# Fitting a nanobody to an NfeD-like domain

A tyrosine sits beside a histidine in one loop of the NfeD-like C-terminal domain-containing protein from Cyanobacteriota. Its side chain offers a binder two things at once: an aromatic ring to pack against and a hydroxyl for hydrogen bonding. That protein is our target, and the binder is a 118-residue nanobody.

Target sequence: MTNTLATPKRITLFDHPGIAEVVRVISSTERGRVKFKASFWPARFYHPSQSDDCVLPTEQVTVVGIDGITLLVMPIHASAQIA

Starting nanobody: QVKLEESGGGLVQAGGSLRLSCAASGSVSRIGLVGWFRQAPGKEREFVADILLSLGSTYYADSVKGRFTIYRDNYKNTVYLQMNSLKPEDTAVYYCNALLYNTTDEYWGQGTQVTVSS

The two are predicted to dock like this:
């Protein structure tokens, strides 16, 4: 057996995170929708947040990348400290 | 092109600690995500932790939350995994993984063995 590590991640990370406005709720279990750069995009959390947190319409999120046409987002208040 | 070199693995008793290092070289300014995965014999590789370098955001698998800490040293282009309160079920080969900005290709280290004796 070859030493093949099959962990395909097909996401693209942005080197400059952006800001988007939520227009349909985003939760750990369901994609939502955001307005970003004058267009509407499906959006999901980059990593599912712990517990049942969600981001509601009119709130903002940080856009960190894209998976196909789905934006990968994080809640603004959940940004981690840089170590 | 990026190269990843893991170190810090070894044999430790349950309850002990180890710190793994993932040193990056090459096009290091383009690295956007560094993570740790592990694989025990006969099991699928599983996610352990990652750090998104643009924001410093960290994320952990439930099985390691509160015991493991991922962090970076910006000065040395190195990402660390501090593993505390180790359990026999943490025994695995630990692999460092990196994804560059604006790419879908992954880069992997060679792996470092962690063995936790009861």
């Amino acid at each position: 057996m070859t030493n093949t590590l099959a962990t395909p991640k097909r996401i693209t990370l942005f080197d400059h995170p952006g800001i988007a406005e939520v227009v349909r709720v985003i939760s750990s279990t369901e994609r939502g929708r955001v307005k970003f750069k004058a267009s509407f995009w499906p959006a999901r959390f980059y990593h599912p947040s712990q517990s049942d947190d969600c981001v509601l319409p009119t709130e903002q999120v940080t856009v960190v990348g894209i998976d196909g046409i789905t934006l990968l987002v994080m809640p603004i208040h959940a940004s981690a400290q840089i170590a | 092109q990026v190269k990843l070199e893991e170190s810090g693995g070894g044999l430790v008793q349950a309850g002990g600690s180890l710190r793994l290092s993932c040193a990056a070289s090459g096009s290091v300014s383009r690295i956007g995500l560094v993570g740790w995965f592990r694989q025990a014999p006969g099991k699928e590789r599983e996610f352990v932790a990652d750090i998104l370098l643009s924001l410093g955001s960290t994320y952990y698998a439930d099985s390691v939350k509160g015991r493991f800490t991922i962090y970076r040293d910006n000065y040395k282009n190195t990402v660390y995994l501090q593993m505390n309160s180790l359990k026999p079920e943490d025994t695995a080969v630990y692999y460092c993984n990196a994804l560059l900005y604006n790419t879908t290709d992954e880069y992997w280290g060679q792996g470092t063995q962690v063995t936790v004796s009861s």

The tyrosine is the target's Y46. Numbering runs sequentially along each chain, without an antibody numbering scheme. Every structure and binding outcome here is a computer prediction, not a measurement.

Each step makes one or more substitutions in the reference, the best design so far. The starting nanobody has no reliably predicted position on the target.

## The three CDR loops

Step 1 makes L33F in CDR1, and the variant behaves in the model as a weaker binder. Phenylalanine offers a broader hydrophobic face than leucine, but neither version docks convincingly, so there are no dependable contacts to explain the drop.

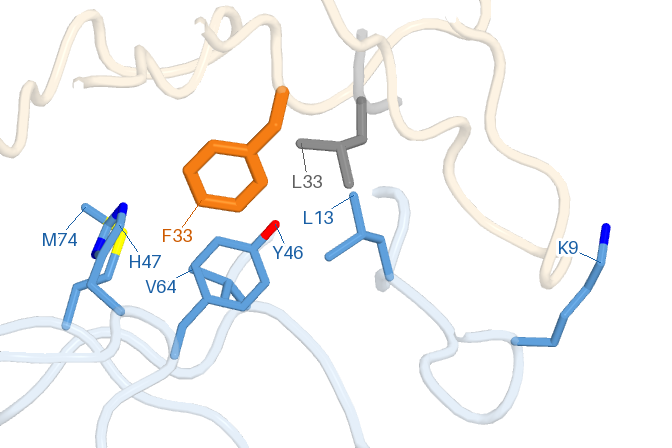
L33F near target L13, Y46, H47, V64 and M74, with the old side chain in gray, the new one in orange and target residues in blue. Each close-up shows one of several predicted models, with close polar atoms joined by dashes; the text goes by what most predictions agree on, which may be fewer bonds.

Step 2 combines G56N in CDR2 with Y101R and N102G in CDR3. Predicted affinity goes down. The set adds a positive charge and shifts glycine's flexibility from one loop to another, but the placement stays uncertain and no single substitution can be blamed.

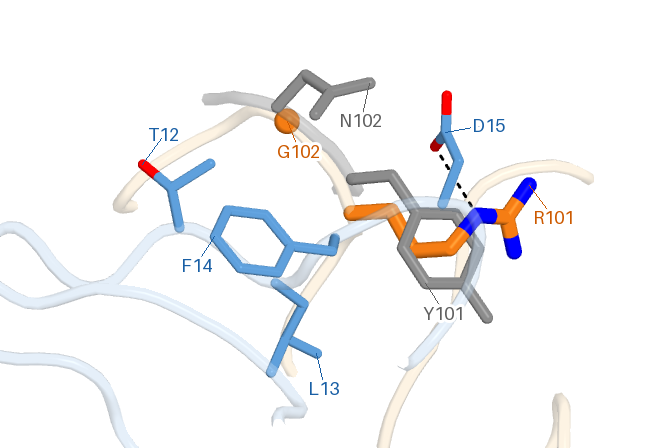
Y101R and N102G with target T12, L13, F14 and D15.

In step 3, under G32L in CDR1 and Y59G in CDR2, computed affinity falls. One loop gains a hydrophobic side chain while the other loses an aromatic ring, and the nanobody still finds no clear seat.

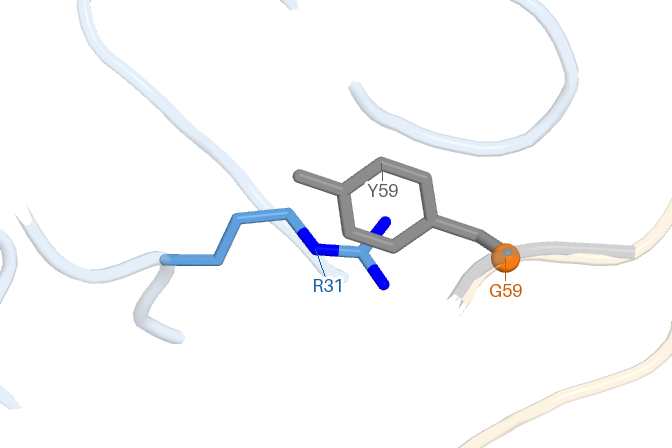
Y59G and target R31, with the old binder laid onto the new pose.

Step 4 pairs L99Y with Y101H in CDR3, and the variant is expected to underperform the reference. Both positions now carry rings with polar groups, yet the docking remains too doubtful to interpret.

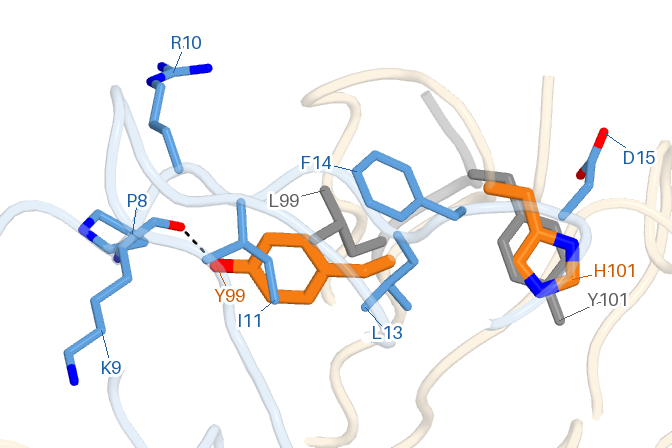
L99Y and Y101H beside the target stretch from P8 to D15.

In step 5, following L33F and N102S, the modelled complex is less stable. Shortening the polar side chain at CDR3 position 102 alongside the phenylalanine produces no trustworthy pose. The starting sequence remains the reference.

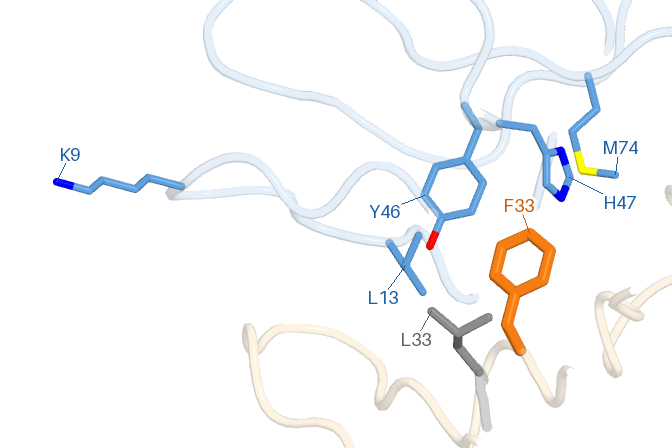
L33F with target K9, L13, Y46, H47 and M74.

Step 6 combines L33F with L99R and Y101L in CDR3, and this variant is predicted to bind far more tightly. A well-defined interface appears. The binder's F33 packs against target L13, Y46, H47, V64 and M74, a largely hydrophobic patch that suits a phenyl ring. R99 lies against target I11, L13 and Y46 and hydrogen bonds to Y46, a good use of arginine's greasy stem and polar tip. L101 rests against target D15.

Since L33F alone scored below the start, the gain appears to need at least one of the CDR3 substitutions. All three carry forward into the new reference.

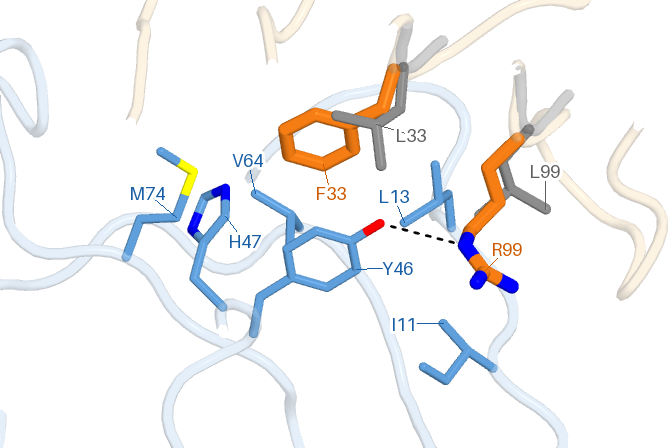
L33F and L99R with target I11, L13, Y46, H47, V64 and M74, the old binder laid onto the new pose.

## CDR2 and CDR3 around target P17, H47 and D15

Step 7 makes S54V in CDR2, and the variant behaves as a poorer binder in the prediction. Serine and valine both pack against target P17. A hydrophobic side chain might seem the natural partner for proline, but valine picks up no new partner, and the contacts leave the loss unexplained.

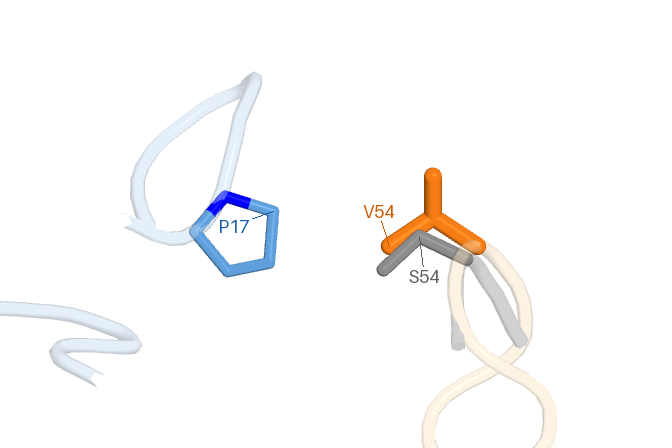
S54V beside target P17.

Step 8 introduces D50Q and T58V in CDR2. Predicted affinity drops sharply, and the pose becomes unreliable. In the reference, the binder's D50 packs against target H47 and hydrogen bonds to it, while T58 only grazes target A80. Glutamine is longer than aspartate and lacks its charge, which makes D50Q the likelier culprit, though the two substitutions are not tested apart.

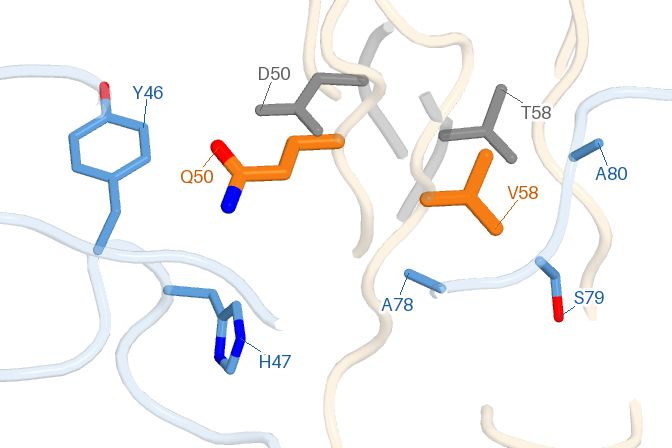
D50Q and T58V with target Y46, H47, A78, S79 and A80.

In step 9, under D50T and L101W, computed affinity falls steeply, and again the nanobody loses its defined position. Threonine may be too short to reproduce aspartate's bond to target H47, and tryptophan may be too bulky where leucine met target D15. Either or both could be responsible.

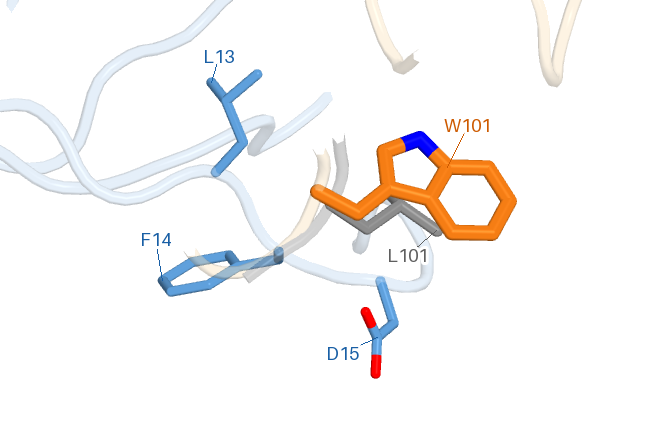
L101W with target L13, F14 and D15.

Step 10 includes G56N and N102G, and this design is expected to outbind the reference. Position 56 makes no lasting contact with the target as either residue. At 102, glycine gives up asparagine's hydrogen bond to target D15 but keeps the backbone-to-backbone bond with target L13. Meanwhile, the binder's R30 in CDR1 forms a salt bridge with D15, and L101 gains packing against L13.

Removing the asparagine side chain may free D15 for a charged partner, although the credit belongs to the pair. The same pair was part of the unfavorable step 2, with arginine at 101 and no established interface, so context seems to matter. Both substitutions join the reference.

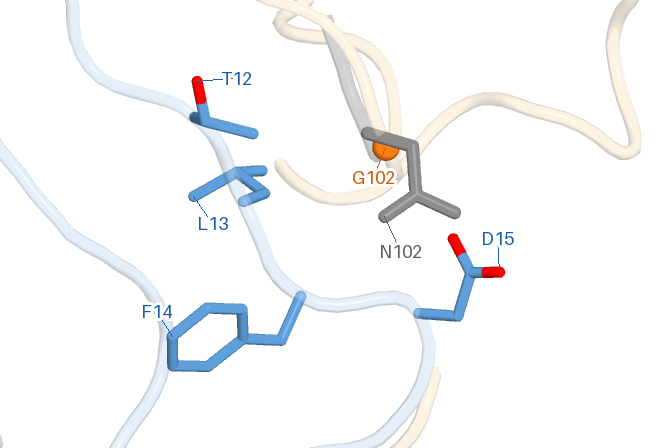
N102G with target T12, L13, F14 and D15.

In step 11, following D50N and L55I in CDR2, the modelled complex is much less stable. N50 still packs against target H47 and hydrogen bonds to it, and I55 meets target P17 as leucine did. Contacts even appear elsewhere: binder L52 with target P17, binder D62 with target S51, and a salt bridge from binder K65 to target D53.

These contacts do not account for the loss. Aspartate's charge may matter, since every variant lacking it fares badly, but each of those carries a second substitution.

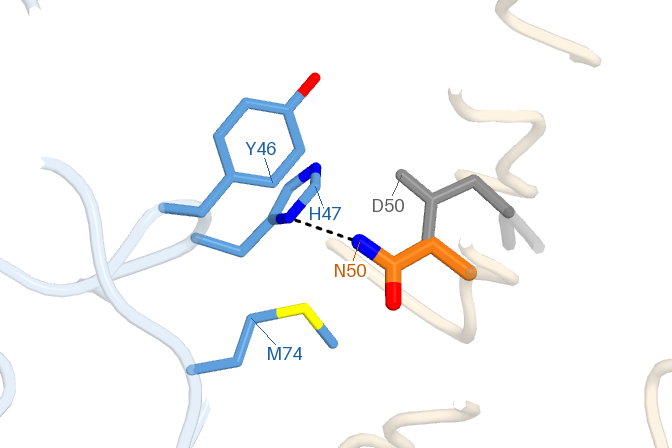
D50N with target Y46, H47 and M74.

Step 12 makes L101Y. Taken alone, this return to the starting residue may well weaken binding, going by the prediction. Leucine packs against target L13 and D15, whereas tyrosine keeps D15 and trades L13 for F14. The compact aliphatic side chain probably fits better against L13, so L101 stays.

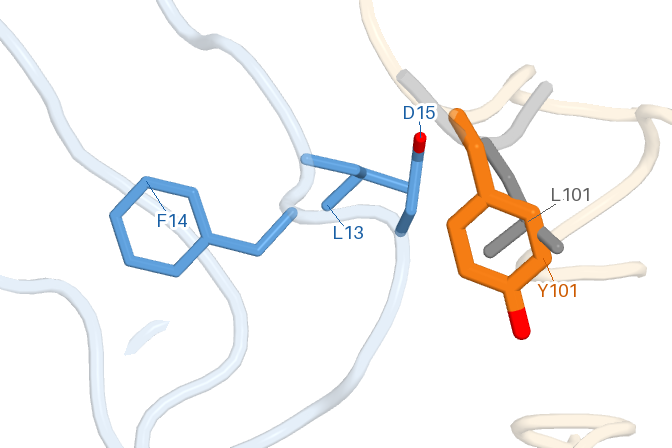
L101Y with target L13, F14 and D15.

## The patch around target V64 and M74

Step 13 makes F33Y in CDR1, and the variant behaves as a compromised binder in the model. The ring still meets target L13 and Y46 but loses V64 and M74, and the binder's R99 loses its hydrogen bond to Y46. The only chemical difference is a hydroxyl, which plausibly finds neither room nor a polar partner here and nudges the ring aside.

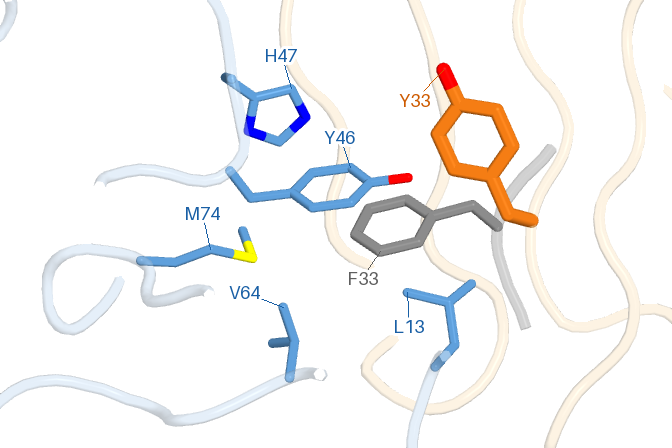
F33Y with target L13, Y46, H47, V64 and M74.

Step 14 makes L52Y in CDR2, and predicted affinity goes up. Leucine only brushes target P17, V64 and M74, while tyrosine packs against them all. The longer, flatter side chain seems to fill a gap, and aromatic rings are good partners for proline and methionine.

Other parts of the binder settle in as well. S54 packs against target P17, T103 makes a backbone hydrogen bond with target L13, and T104 meets target T12, although L101 lets go of D15. The Y52 variant becomes the reference.

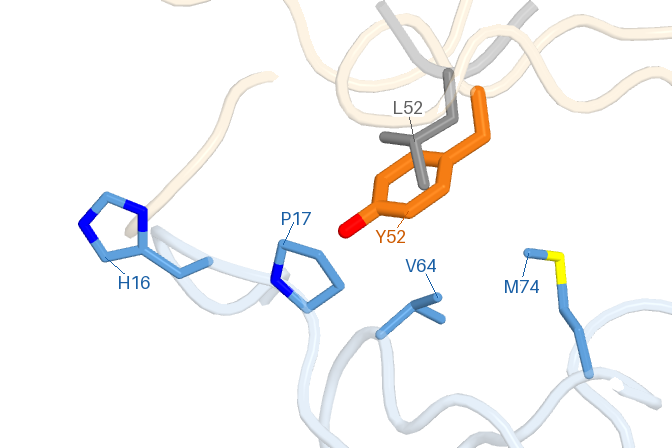
L52Y with target H16, P17, V64 and M74.

In step 15, under F33G, computed affinity drops a long way. Phenylalanine spans target L13, Y46, V64 and M74, but glycine hardly reaches even L13, and the pose shifts. The binder's Y52 now meets L13, Y59 meets M74 and L101 regains D15, while the contacts just gained by S54, T103 and T104 disappear. The rearrangement apparently cannot make up for the missing ring.

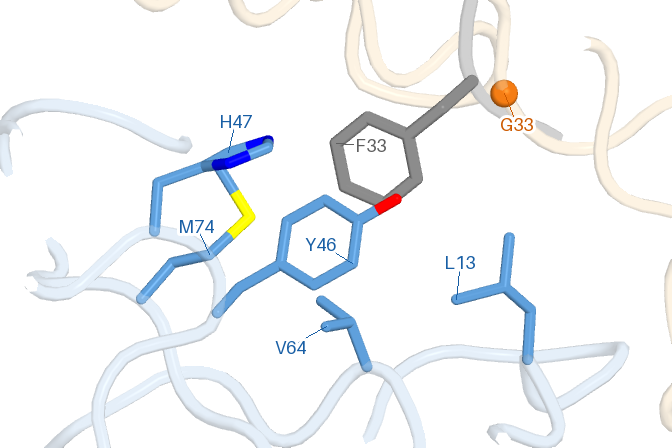
F33G with target L13, Y46, H47, V64 and M74.

Step 16 makes Y52I, and the variant is expected to fall far short of the reference. Isoleucine keeps target M74 but loses P17 and V64. The binder also loses F33's packing on M74, S54's on P17 and T103's backbone bond to L13. With both leucine and isoleucine trailing tyrosine, this position seems to need reach and a broad face as well as hydrophobicity.

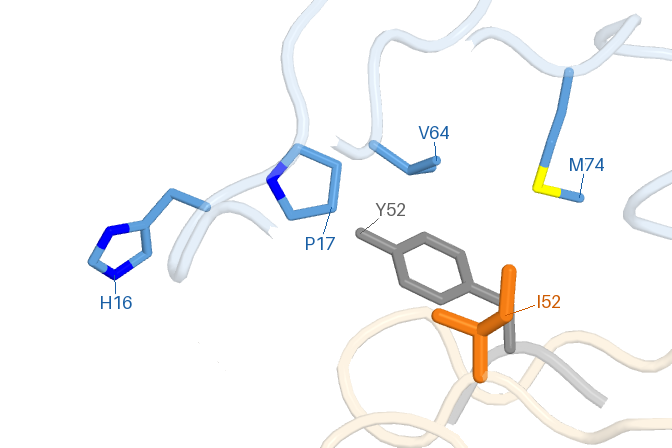
Y52I with target H16, P17, V64 and M74.

## What this target wants

The best design overall comes from step 14 and carries L33F, L52Y, G56N, L99R, Y101L and N102G. It has a confidently modelled interface and is predicted to bind far better than the start.

Final nanobody: QVKLEESGGGLVQAGGSLRLSCAASGSVSRIGFVGWFRQAPGKEREFVADIYLSLNSTYYADSVKGRFTIYRDNYKNTVYLQMNSLKPEDTAVYYCNARLLGTTDEYWGQGTQVTVSS

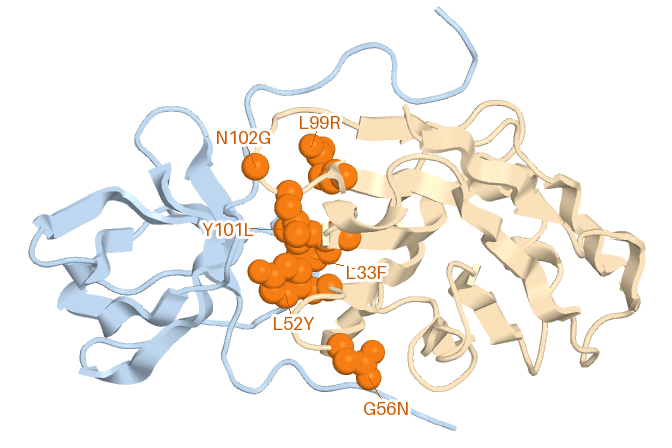
The final complex, with the target in pale blue, the binder in pale orange and side chains that differ from the start as orange spheres.

The predictions favor aromatic rings over the target's V64 and M74. Binder position 33 does best as phenylalanine, which also reaches L13 and Y46, and position 52 as tyrosine, which extends to P17. Binder S54 and L55 pack against that same proline.

Along the target's I11 to D15 loop, the favored design uses both side chains and backbone. Arginine at 99 packs against I11 and L13 and hydrogen bonds to Y46. Leucine at 101 rests on L13, while G102 and T103 bond to its backbone and T104 meets T12. The binder's R30 supplies a positive charge for D15.

At target H47, the predictions favor keeping aspartate at binder position 50, accompanied by framework F47 and CDR2 Y59, though the aspartate is never changed on its own.

They disfavor tyrosine or glycine at 33, leucine or isoleucine at 52, valine at 54 and tyrosine at 101. Each ring has to suit its own spot: the tyrosine that improves predicted binding at 52 weakens it at 33 and 101.